Student: How does a nanobody grip helices where greasy side chains lie among glutamates and glutamines, polar groups that are costly to bury without partners? The target is an OmpH family outer membrane protein from Brevundimonas.

Target: MNIPATASAALAALVLAGAAQAQPAQPTNPGPVIPGVCTYNNQRALVTSLVGQSVAARLEQLSAAVQAELQPEAQAIEAEATTLQGQQGTLAADAFAQRAGALQQRAQNFDRLAQQRAAELQYTEQQQISQIAQRLDPILVQVYQERGCGLLLDRSAMYGANPAMDVTDRVIELLNGQMQSLTFDRMPLPQQ

Starting nanobody: QVQLVESGGGLVQPGGSLRLSCAASRSISGFVDMGWYRQAPGKERESVASHIYGVRTEYADSVKGRFTISRDNAKNTVYLQMNSLKPEDTAVYYCTTRAYLDRDFSWGQGTQVTVSS

Folding the sequences together gives this model.
């Protein structure tokens, strides 16, 4: 939540030497800190970490490459549909029906390819999330011990909690120090 | 967080057309899934049109051939062109998006479409 413009103005006021340092966000209605209880937001760690941002940017590039791969056939199908529609009054009925049937088959083949490419992008995204999760596992163990957590709760499952118990920024800091990017191409679907 | 604002709904006669717009608060070039859902009174929300991973488009059977989803990345806007409208299309229409790495969809507040004589 909250207002980038308002936060930007506040941060601009907190500039430098002898100036007040940026402070952690304060809860609007703080409850007490509960010793031994920590919260963690995995989704925020994925989205805002350096490696998460690297993966998102690469997936955008891979999607753009798939769009470029598919565009010529998509344009050709649209052009034939337009041409055939314009000839409906001048073609013999059987000639029109034959070309319309061929166009329909061509469009179905294209849709199957687009479906396969979307599935490959989804699989690729899932594989990168899995690699980040594997790196996060030992980081979470380290932070759990470092902060003395007896219980580590999923922040996204809560209506509210004192943010001083939240370890997400510390997890992101460690992840950024260990993994800044991933290099990958679009992956083929597994055999099956 | 992305904010989505739908517009273009209204009252239209059967057989008419409407174009719904969904303006996003930031660039949509990074959104992997975009779509339109609708909810008629007393019914569950249902998918109408989806643009999946930027490369695949799906439509509900009830709207195929009549509705077209499109996007304009320069305007950060997703559209739903609705033609040959029927009374059964009367519903609140919602725009949705998902960014890469995000499990959750963002939803707009909805725009009312009413098809009535």
């Amino acid at each position: 939540m909250n207002i980038p413009a308002t936060a930007s103005a506040a941060l601009a006021a907190l500039v430098l030497a002898g100036a007040a340092q940026a402070q952690p966000a304060q809860p609007t209605n703080p409850g007490p800190v509960i010793p031994g209880v920590c919260t963690y937001n995995n989704q925020r760690a994925l989205v805002t970490s350096l490696v998460g941002q690297s993966v998102a940017a690469r997936l955008e590039q891979l999607s753009a490459a798939v769009q470029a791969e598919l565009q010529p056939e998509a344009q050709a199908i649209e052009a034939e549909a337009t041409t055939l529609q314009g000839q409906q009054g001048t073609l013999a009925a059987d000639a029109f029906a034959q070309r319309a049937g061929a166009l329909q088959q061509r469009a179905q083949n294209f849709d199957r390819l687009a479906q396969q490419r979307a599935a490959e992008l989804q699989y690729t995204e899932q594989q990168q999330i899995s690699q980040i999760a594997q790196r996060l596992d030992p980081i979470l163990v380290q932070v759990y011990q470092e902060r003395g957590c007896g219980l580590l709760l999923d922040r996204s499952a809560m209506y509210g909690a004192n943010p001083a118990m939240d370890v997400t920024d510390r997890v992101i800091e460690l992840l950024n120090g260990q993994m800044q990017s991933l290099t990958f191409d679009r992956m083929p679907l597994p055999q099956q | 967080q992305v904010q989505l604002v739908e517009s273009g709904g209204g009252l239209v006669q059967p057989g008419g057309s409407l174009r719904l717009s969904c303006a996003a608060s930031r660039s949509i070039s990074g959104f992997v899934d975009m779509g339109w859902y609708r909810q008629a009174p007393g019914k569950e929300r249902e998918s109408v049109a989806s643009h999946i991973y930027g490369v695949r488009t799906e439509y509900a059977d009830s709207v195929k051939g009549r509705f077209t989803i499109s996007r304009d990345n320069a305007k950060n806007t997703v559209y739903l062109q609705m033609n040959s409208l029927k009374p059964e299309d009367t519903a609140v229409y919602y725009c949705t998006t998902r960014a890469y790495l995000d499990r959750d969809f963002s939803w707009g507040q909805g725009t009312q479409v009413t098809v009535s004589s």

Tutor: Nothing here has been made or tested; structures and outcomes are all predictions. Numbering runs sequentially along each chain, without an antibody scheme. Mutated residues are always the binder's, and the partners they touch are the target's.

Student: Take tyrosine 53 to lysine, arginine 56 to serine and tyrosine 100 to aspartate. Tyr53 hydrogen-bonds to target Ser63 and Glu125, Arg56 rests on Ala114 and Gln115, and Tyr100 covers Ala56, Leu59 and Glu60. True or false: predicted binding improves.

Tutor: False, it is far worse, with no reliable pose. Losing two aromatic rings and putting aspartate near the target's negative Glu60 could both hurt.

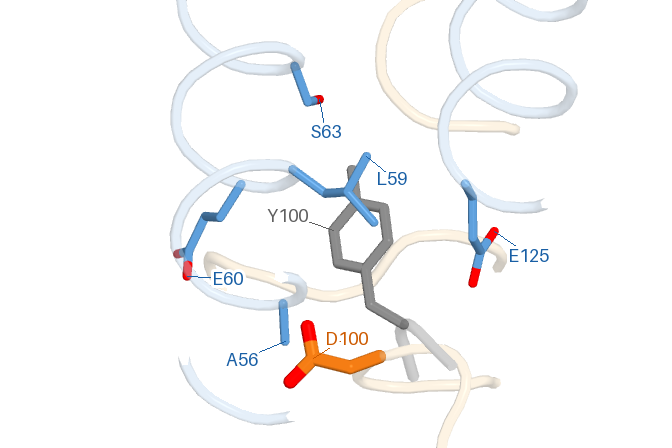
Tyrosine 100 to aspartate, overlaid on the earlier pose near Leu59 and Glu60, with the old side chain gray, the new orange and target residues blue. Here and below, any dashes link polar atoms that lie close in one sampled model; the text goes by what most predictions agree on, which may be fewer bonds.

Student: Next come tyrosine 53 to phenylalanine, arginine 98 to serine and leucine 101 to glycine. All three originals bond to target Glu125, and Leu101 also touches Gly52 and Ile129. Is the predicted effect on affinity positive, negative or null?

Tutor: Strongly negative. No convincing pose emerges, perhaps because a hydroxyl, a salt bridge and hydrophobic packing disappear together.

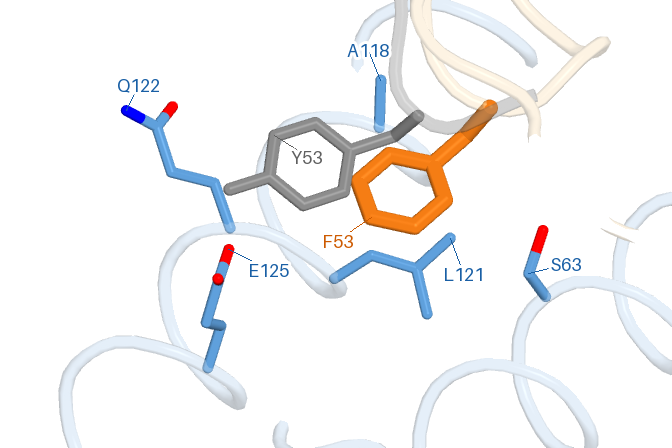
Tyrosine 53 to phenylalanine, overlaid on the earlier pose near target Leu121 and Glu125.

Student: Do glycine 30 to serine, glycine 54 to arginine and aspartate 102 to serine improve or worsen binding? The originals only graze the target.

Tutor: Neither; the prediction looks neutral. Arg54 forms a salt bridge with Glu60 and a hydrogen bond with Gln67, but the pose shifts and binder Tyr53 loses contacts, possibly cancelling the gain.

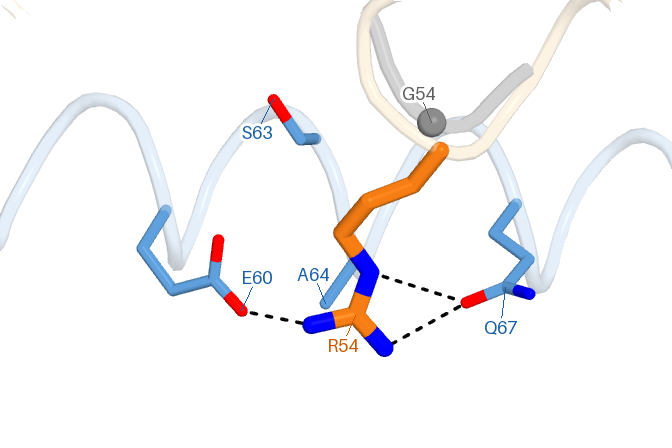
Glycine 54 to arginine, beside target Glu60, Ser63 and Gln67.

Student: Glycine 30 to asparagine, tyrosine 100 to histidine and leucine 101 to threonine alter residues near target Glu60, Leu59 and Ile129. Stronger or weaker?

Tutor: Much weaker in the prediction, without a dependable pose. Smaller, more polar residues at 100 and 101 probably cover that hydrophobic surface poorly.

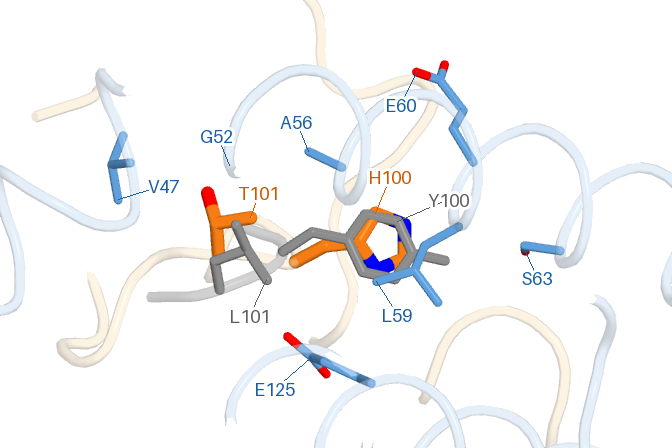
Leucine 101 to threonine and tyrosine 100 to histidine, overlaid on the earlier pose near target Gly52 and Leu59.

Student: Consider serine 29 to aspartate, arginine 56 to leucine and tyrosine 100 to arginine. Ser29 hydrogen-bonds to Glu60, which Tyr100 also touches. True or false: this outperforms the working design.

Tutor: False, they are predicted to tie. Asp29 loses that bond, but Leu56 lies against Ala114, Gln115 and Ala118. Arg100 keeps tyrosine's packing partners and bonds to Ser63, so its long chain may substitute for the ring.

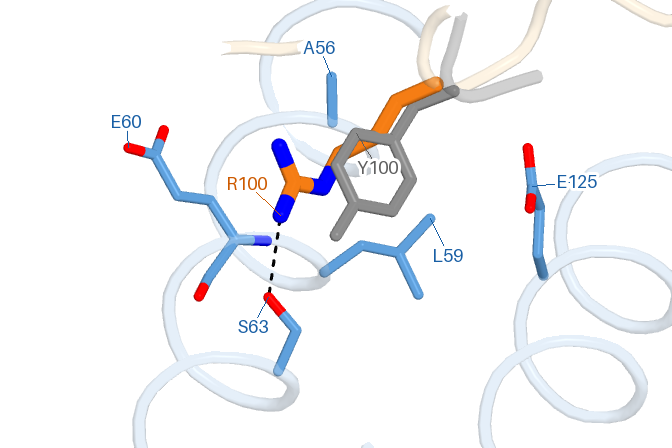
Tyrosine 100 to arginine near target Leu59, Glu60 and Ser63, with the old binder overlaid on the new pose.

Student: What is the effect of glycine 54 to valine, arginine 56 to serine and arginine 98 to alanine? Gly54 skims Ser63, Arg56 meets Gln115, and Arg98 pairs with Glu125.

Tutor: Strongly negative for predicted affinity. The placement becomes uncertain; losing the arginines' packing and charge pairing is a plausible cause.

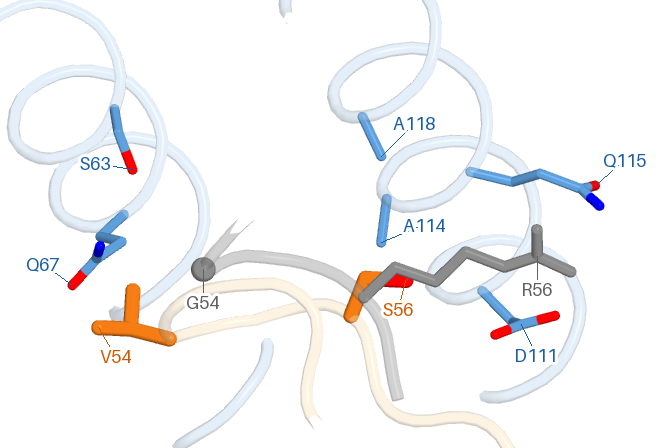
Glycine 54 to valine and arginine 56 to serine, overlaid on the earlier pose near target Gln67 and Gln115.

Student: Do isoleucine 52 to histidine, glycine 54 to asparagine and arginine 98 to asparagine help or hurt? Ile52 only brushes Ala118, whereas Arg98 holds Glu125.

Tutor: They worsen predicted binding. Neither His52 nor Asn98 keeps a steady contact, and binder Tyr53 stops packing against Glu125. A looser hold on that glutamate may be responsible.

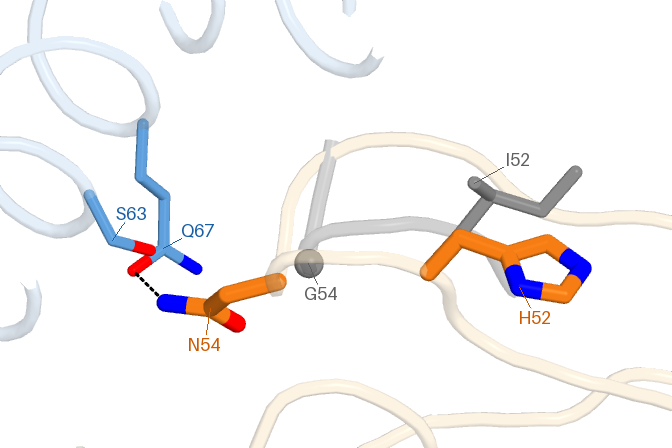
Glycine 54 to asparagine and isoleucine 52 to histidine, with target Ser63 and Gln67.

Student: Now isoleucine 52 to leucine, aspartate 102 to serine and arginine 103 to serine. Ile52 grazes Ala118, and the others graze Gln43. Stronger or weaker?

Tutor: Stronger, as modelled, so this becomes the working design. Ser103 gains a backbone hydrogen bond to Gln43, while Leu52 and Ser102 make little contact. Small serines may let the loop settle, though no mutation can take sole credit.

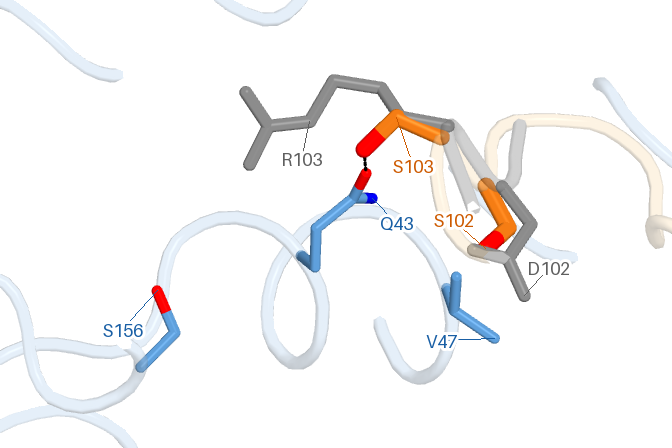
Aspartate 102 to serine and arginine 103 to serine, near target Gln43 and Val47.

Student: Take glycine 30 to serine, aspartate 33 to tyrosine and alanine 99 to glycine. Only Gly30 reaches the target, brushing Glu60. True or false: this binds better.

Tutor: False, the prediction is a tie. The new residues add no contacts. Binder Arg98 loses its salt bridge as the pose moves, suggesting that bond is not always essential.

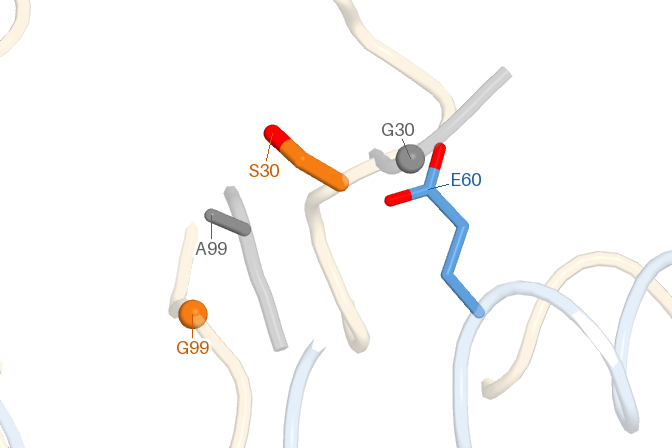
Glycine 30 to serine and alanine 99 to glycine, with target Glu60.

Student: What about tyrosine 53 to serine, glycine 54 to leucine and serine 103 to isoleucine? Tyr53 contacts Leu121, Gln122 and Glu125, Gly54 skims Gln67, and Ser103 bonds to Gln43. Positive, negative or null?

Tutor: Negative for computed affinity. Ser53 keeps the backbone bond to Ser63 but misses Gln122 and Glu125, while Ile103 merely leans on Gln43. The lost hydrogen bonds probably matter.

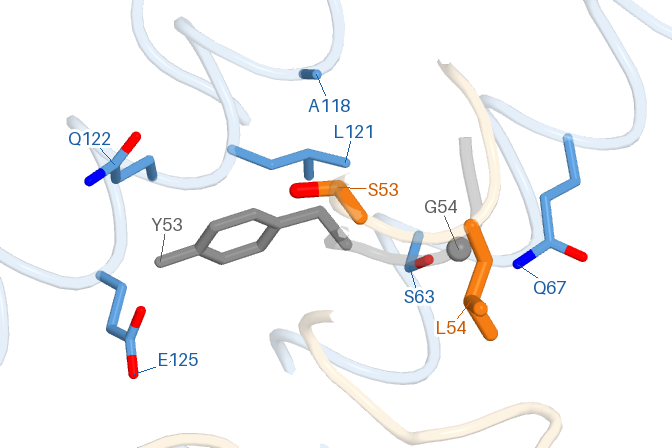
Tyrosine 53 to serine and glycine 54 to leucine, near target Gln67, Leu121 and Glu125.

Student: Do glycine 30 to tyrosine, tyrosine 100 to isoleucine and serine 102 to leucine improve or worsen binding? Tyr100 spans Ala56, Leu59 and Glu60; the others make glancing contacts.

Tutor: They are expected to worsen it. Leu102 packs against Gln43 and Val47, but Ile100 misses Glu60 and binder Ser103 loses its backbone bond. Added hydrophobic contact apparently fails to compensate.

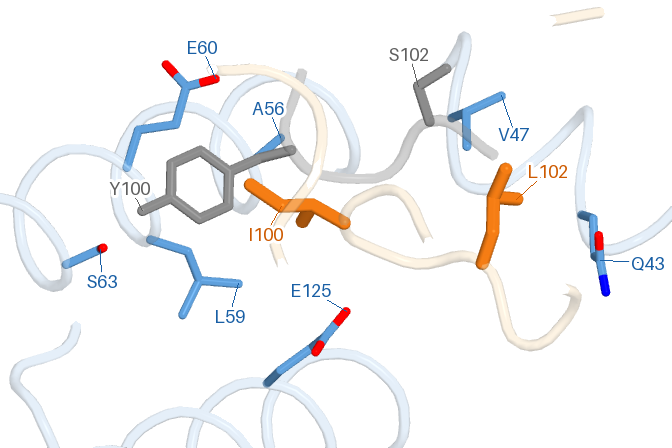
Tyrosine 100 to isoleucine and serine 102 to leucine, near target Gln43, Val47 and Leu59.

Student: Next are arginine 56 to isoleucine, leucine 101 to tryptophan and phenylalanine 105 to histidine. Arg56 meets Gln115 and Ala118, Leu101 nestles against target Gly52, Val55 and Ile129, and Phe105 has no steady partner. Stronger or weaker?

Tutor: Far weaker by prediction, with no trustworthy pose. Tryptophan may be too bulky to sit as leucine does, though the other mutations could contribute.

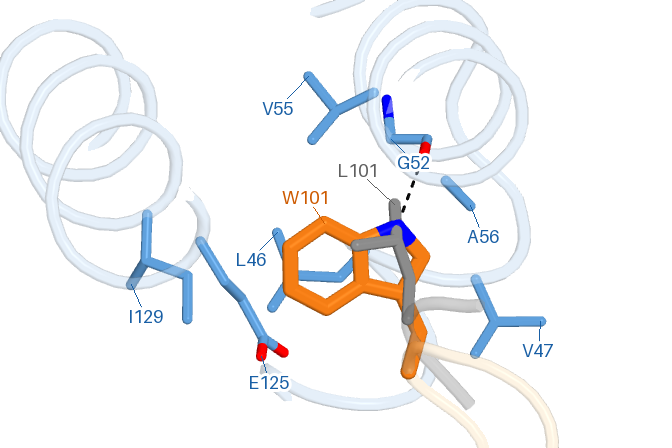
Leucine 101 to tryptophan, near target Gly52, Val55 and Ile129.

Student: Consider serine 29 to glycine, serine 102 to lysine and serine 103 to isoleucine. Ser29 bonds to Glu60, Ser102 grazes Val47, and Ser103 bonds to Gln43. True or false: this beats the working design.

Tutor: False, it is predicted to fall far behind. The pose shifts, both hydrogen bonds vanish, and Lys102 hardly engages. Those bonds may help position the loops.

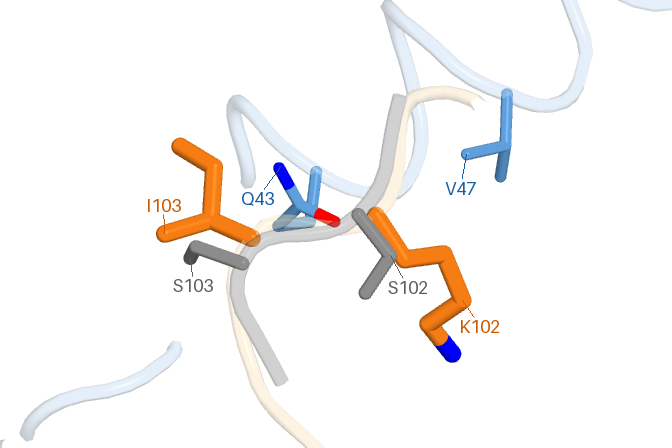
Serine 103 to isoleucine and serine 102 to lysine, beside target Gln43 and Val47.

Student: What is the effect of tyrosine 53 to phenylalanine, glycine 54 to alanine and leucine 101 to tryptophan? Tyr53 and Leu101 both bond to Glu125, while Gly54 brushes Ser63.

Tutor: Negative for predicted affinity. Trp101 reaches widely, including Leu46, Leu59 and Ile132, but Phe53 retains none of tyrosine's hydrogen bonds, and binder Arg98 and Ser103 lose their bonds too. Accommodating the large ring may displace these polar contacts.

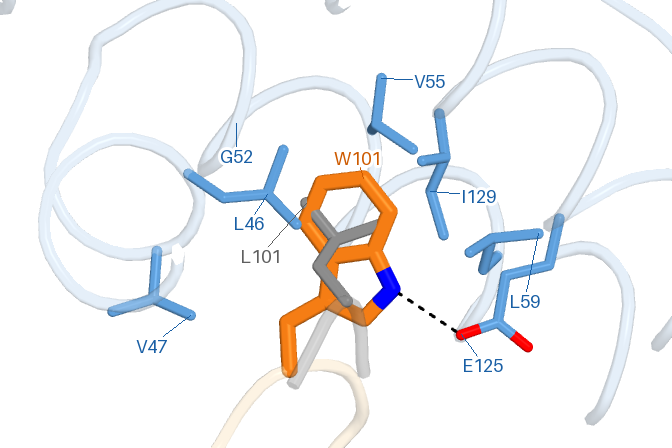
Leucine 101 to tryptophan, among target Leu46, Val55, Leu59 and Ile129.

Student: Do valine 32 to alanine, aspartate 33 to tyrosine and phenylalanine 105 to histidine help or hurt? None of the originals steadily touches the target.

Tutor: They improve predicted binding and join the working design. Only Ala32 even grazes the target, at Glu125. Elsewhere, binder Tyr53 regains packing on Glu125, Arg56 pairs with Asp111, and framework Arg71 bonds to Gln67, although Leu101 leaves Ile129. The benefit seems indirect, perhaps through loop shape.

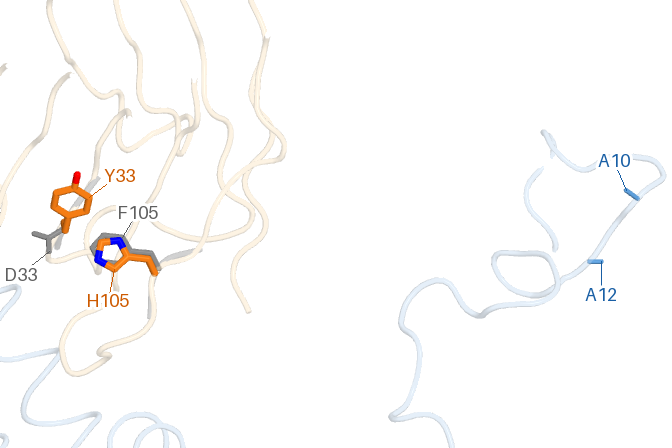
Phenylalanine 105 to histidine and aspartate 33 to tyrosine, with target Ala10 and Ala12.

Student: Now glutamate 58 to tyrosine, arginine 98 to asparagine and leucine 101 to methionine. Glu58 has no steady partner; the others hold Glu125. Stronger or weaker?

Tutor: Much weaker, as computed. Met101 still packs, but Asn98 loses the salt bridge, and binder Ser29 and Tyr53 lose their hydrogen bonds in a shifted pose. That combined polar loss is the likely cost.

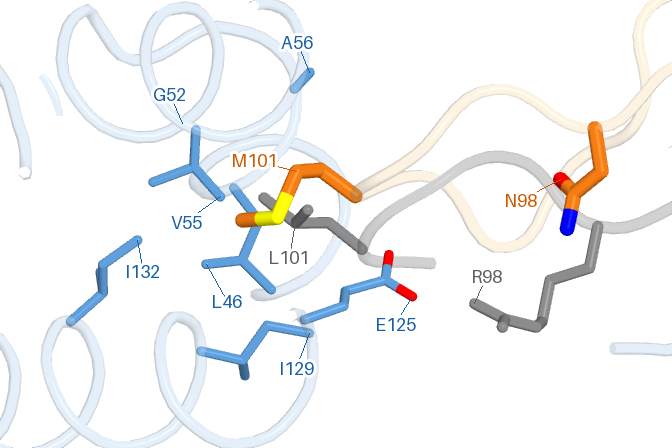
Leucine 101 to methionine and arginine 98 to asparagine, near target Val55, Glu125 and Ile129.

Student: Take valine 55 to histidine, leucine 101 to lysine and serine 102 to tyrosine. Binder Val55 sits against Val66, Gln67, Ala118 and Leu121; Leu101 meets target Gly52 and Val55; Ser102 skims Val47. True or false: binding improves.

Tutor: False, the prediction is far worse, with no settled placement. Burying histidine and charged lysine against largely nonpolar patches is probably expensive.

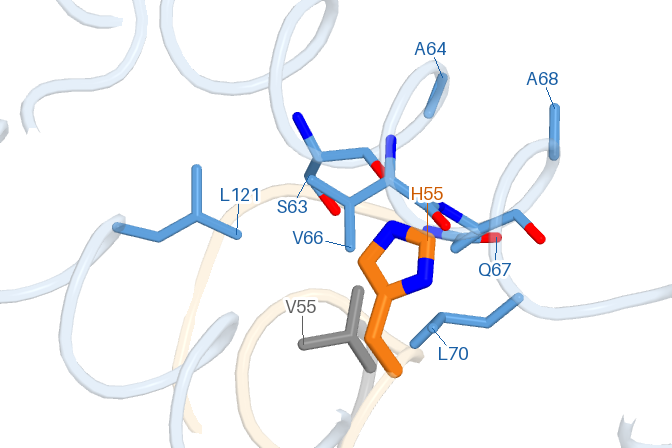
Valine 55 to histidine, overlaid on the earlier pose near target Val66, Leu70 and Leu121.

Student: And tyrosine 53 to serine, glycine 54 to asparagine and leucine 101 to phenylalanine? Tyr53 and Leu101 hold Glu125, while Gly54 lies near Gln67. Positive, negative or null?

Tutor: Strongly negative in the prediction. Asn54 bonds to Gln67 and Phe101 packs broadly, but Ser53 misses Gln122 and Glu125, and binder Ser29 and Ser103 lose hydrogen bonds. Those losses seem to outweigh the extra packing.

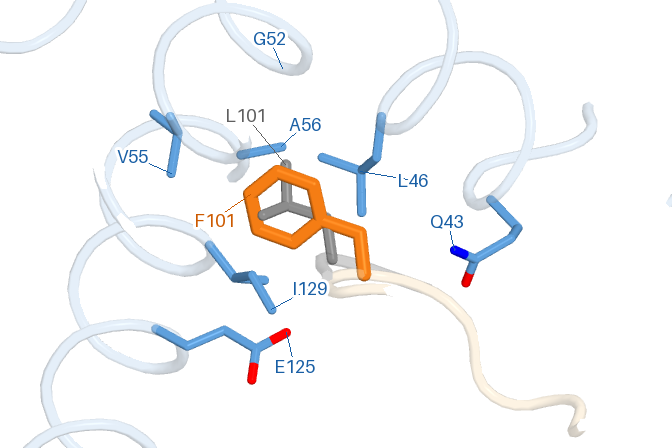
Leucine 101 to phenylalanine, among target Gly52, Val55, Glu125 and Ile129.

Student: Which design is best overall?

Tutor: The one carrying Ala32, Tyr33, Leu52, Ser102, Ser103 and His105, predicted to bind far better than the start, with a confidently modelled interface.

Final design: QVQLVESGGGLVQPGGSLRLSCAASRSISGFAYMGWYRQAPGKERESVASHLYGVRTEYADSVKGRFTISRDNAKNTVYLQMNSLKPEDTAVYYCTTRAYLSSDHSWGQGTQVTVSS

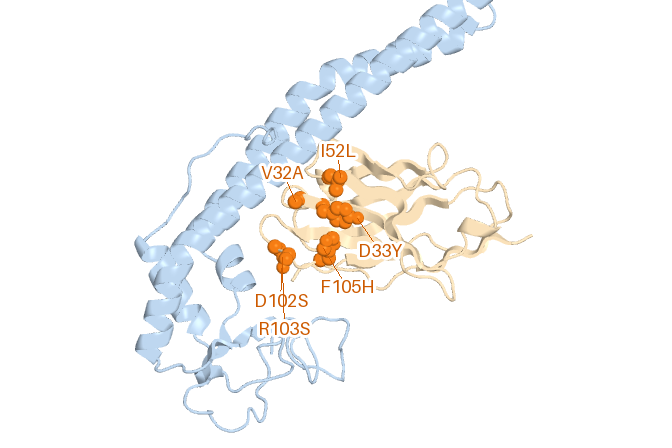
The final complex, with the target pale blue, the binder pale orange and side chains that differ from the start as orange spheres.

Student: So what does this target want from a binder?

Tutor: The predictions favor modest aliphatic side chains on its nonpolar patches: binder Val55 against target Val66 and Leu121, and binder Leu101 against target Gly52 and Val55. Position 100 suits a side chain long enough to span Ala56, Leu59 and Glu60, such as tyrosine or possibly arginine.

They also favor partners for the target's polar groups. Target Glu125 receives binder Tyr53's hydroxyl, Arg98's charge and Leu101's backbone. Around that center, binder Ser29 meets Glu60, Arg56 meets Asp111, Arg71 meets Gln67, and Ser103 meets Gln43. Changes outside the direct contacts may help these line up.

Because the mutations come in groups, individual blame is uncertain. Still, the predictions disfavor replacing Tyr53 or Arg98, making position 101 tiny, polar or aromatic, and gaining hydrophobic contact at the expense of the surrounding hydrogen bonds.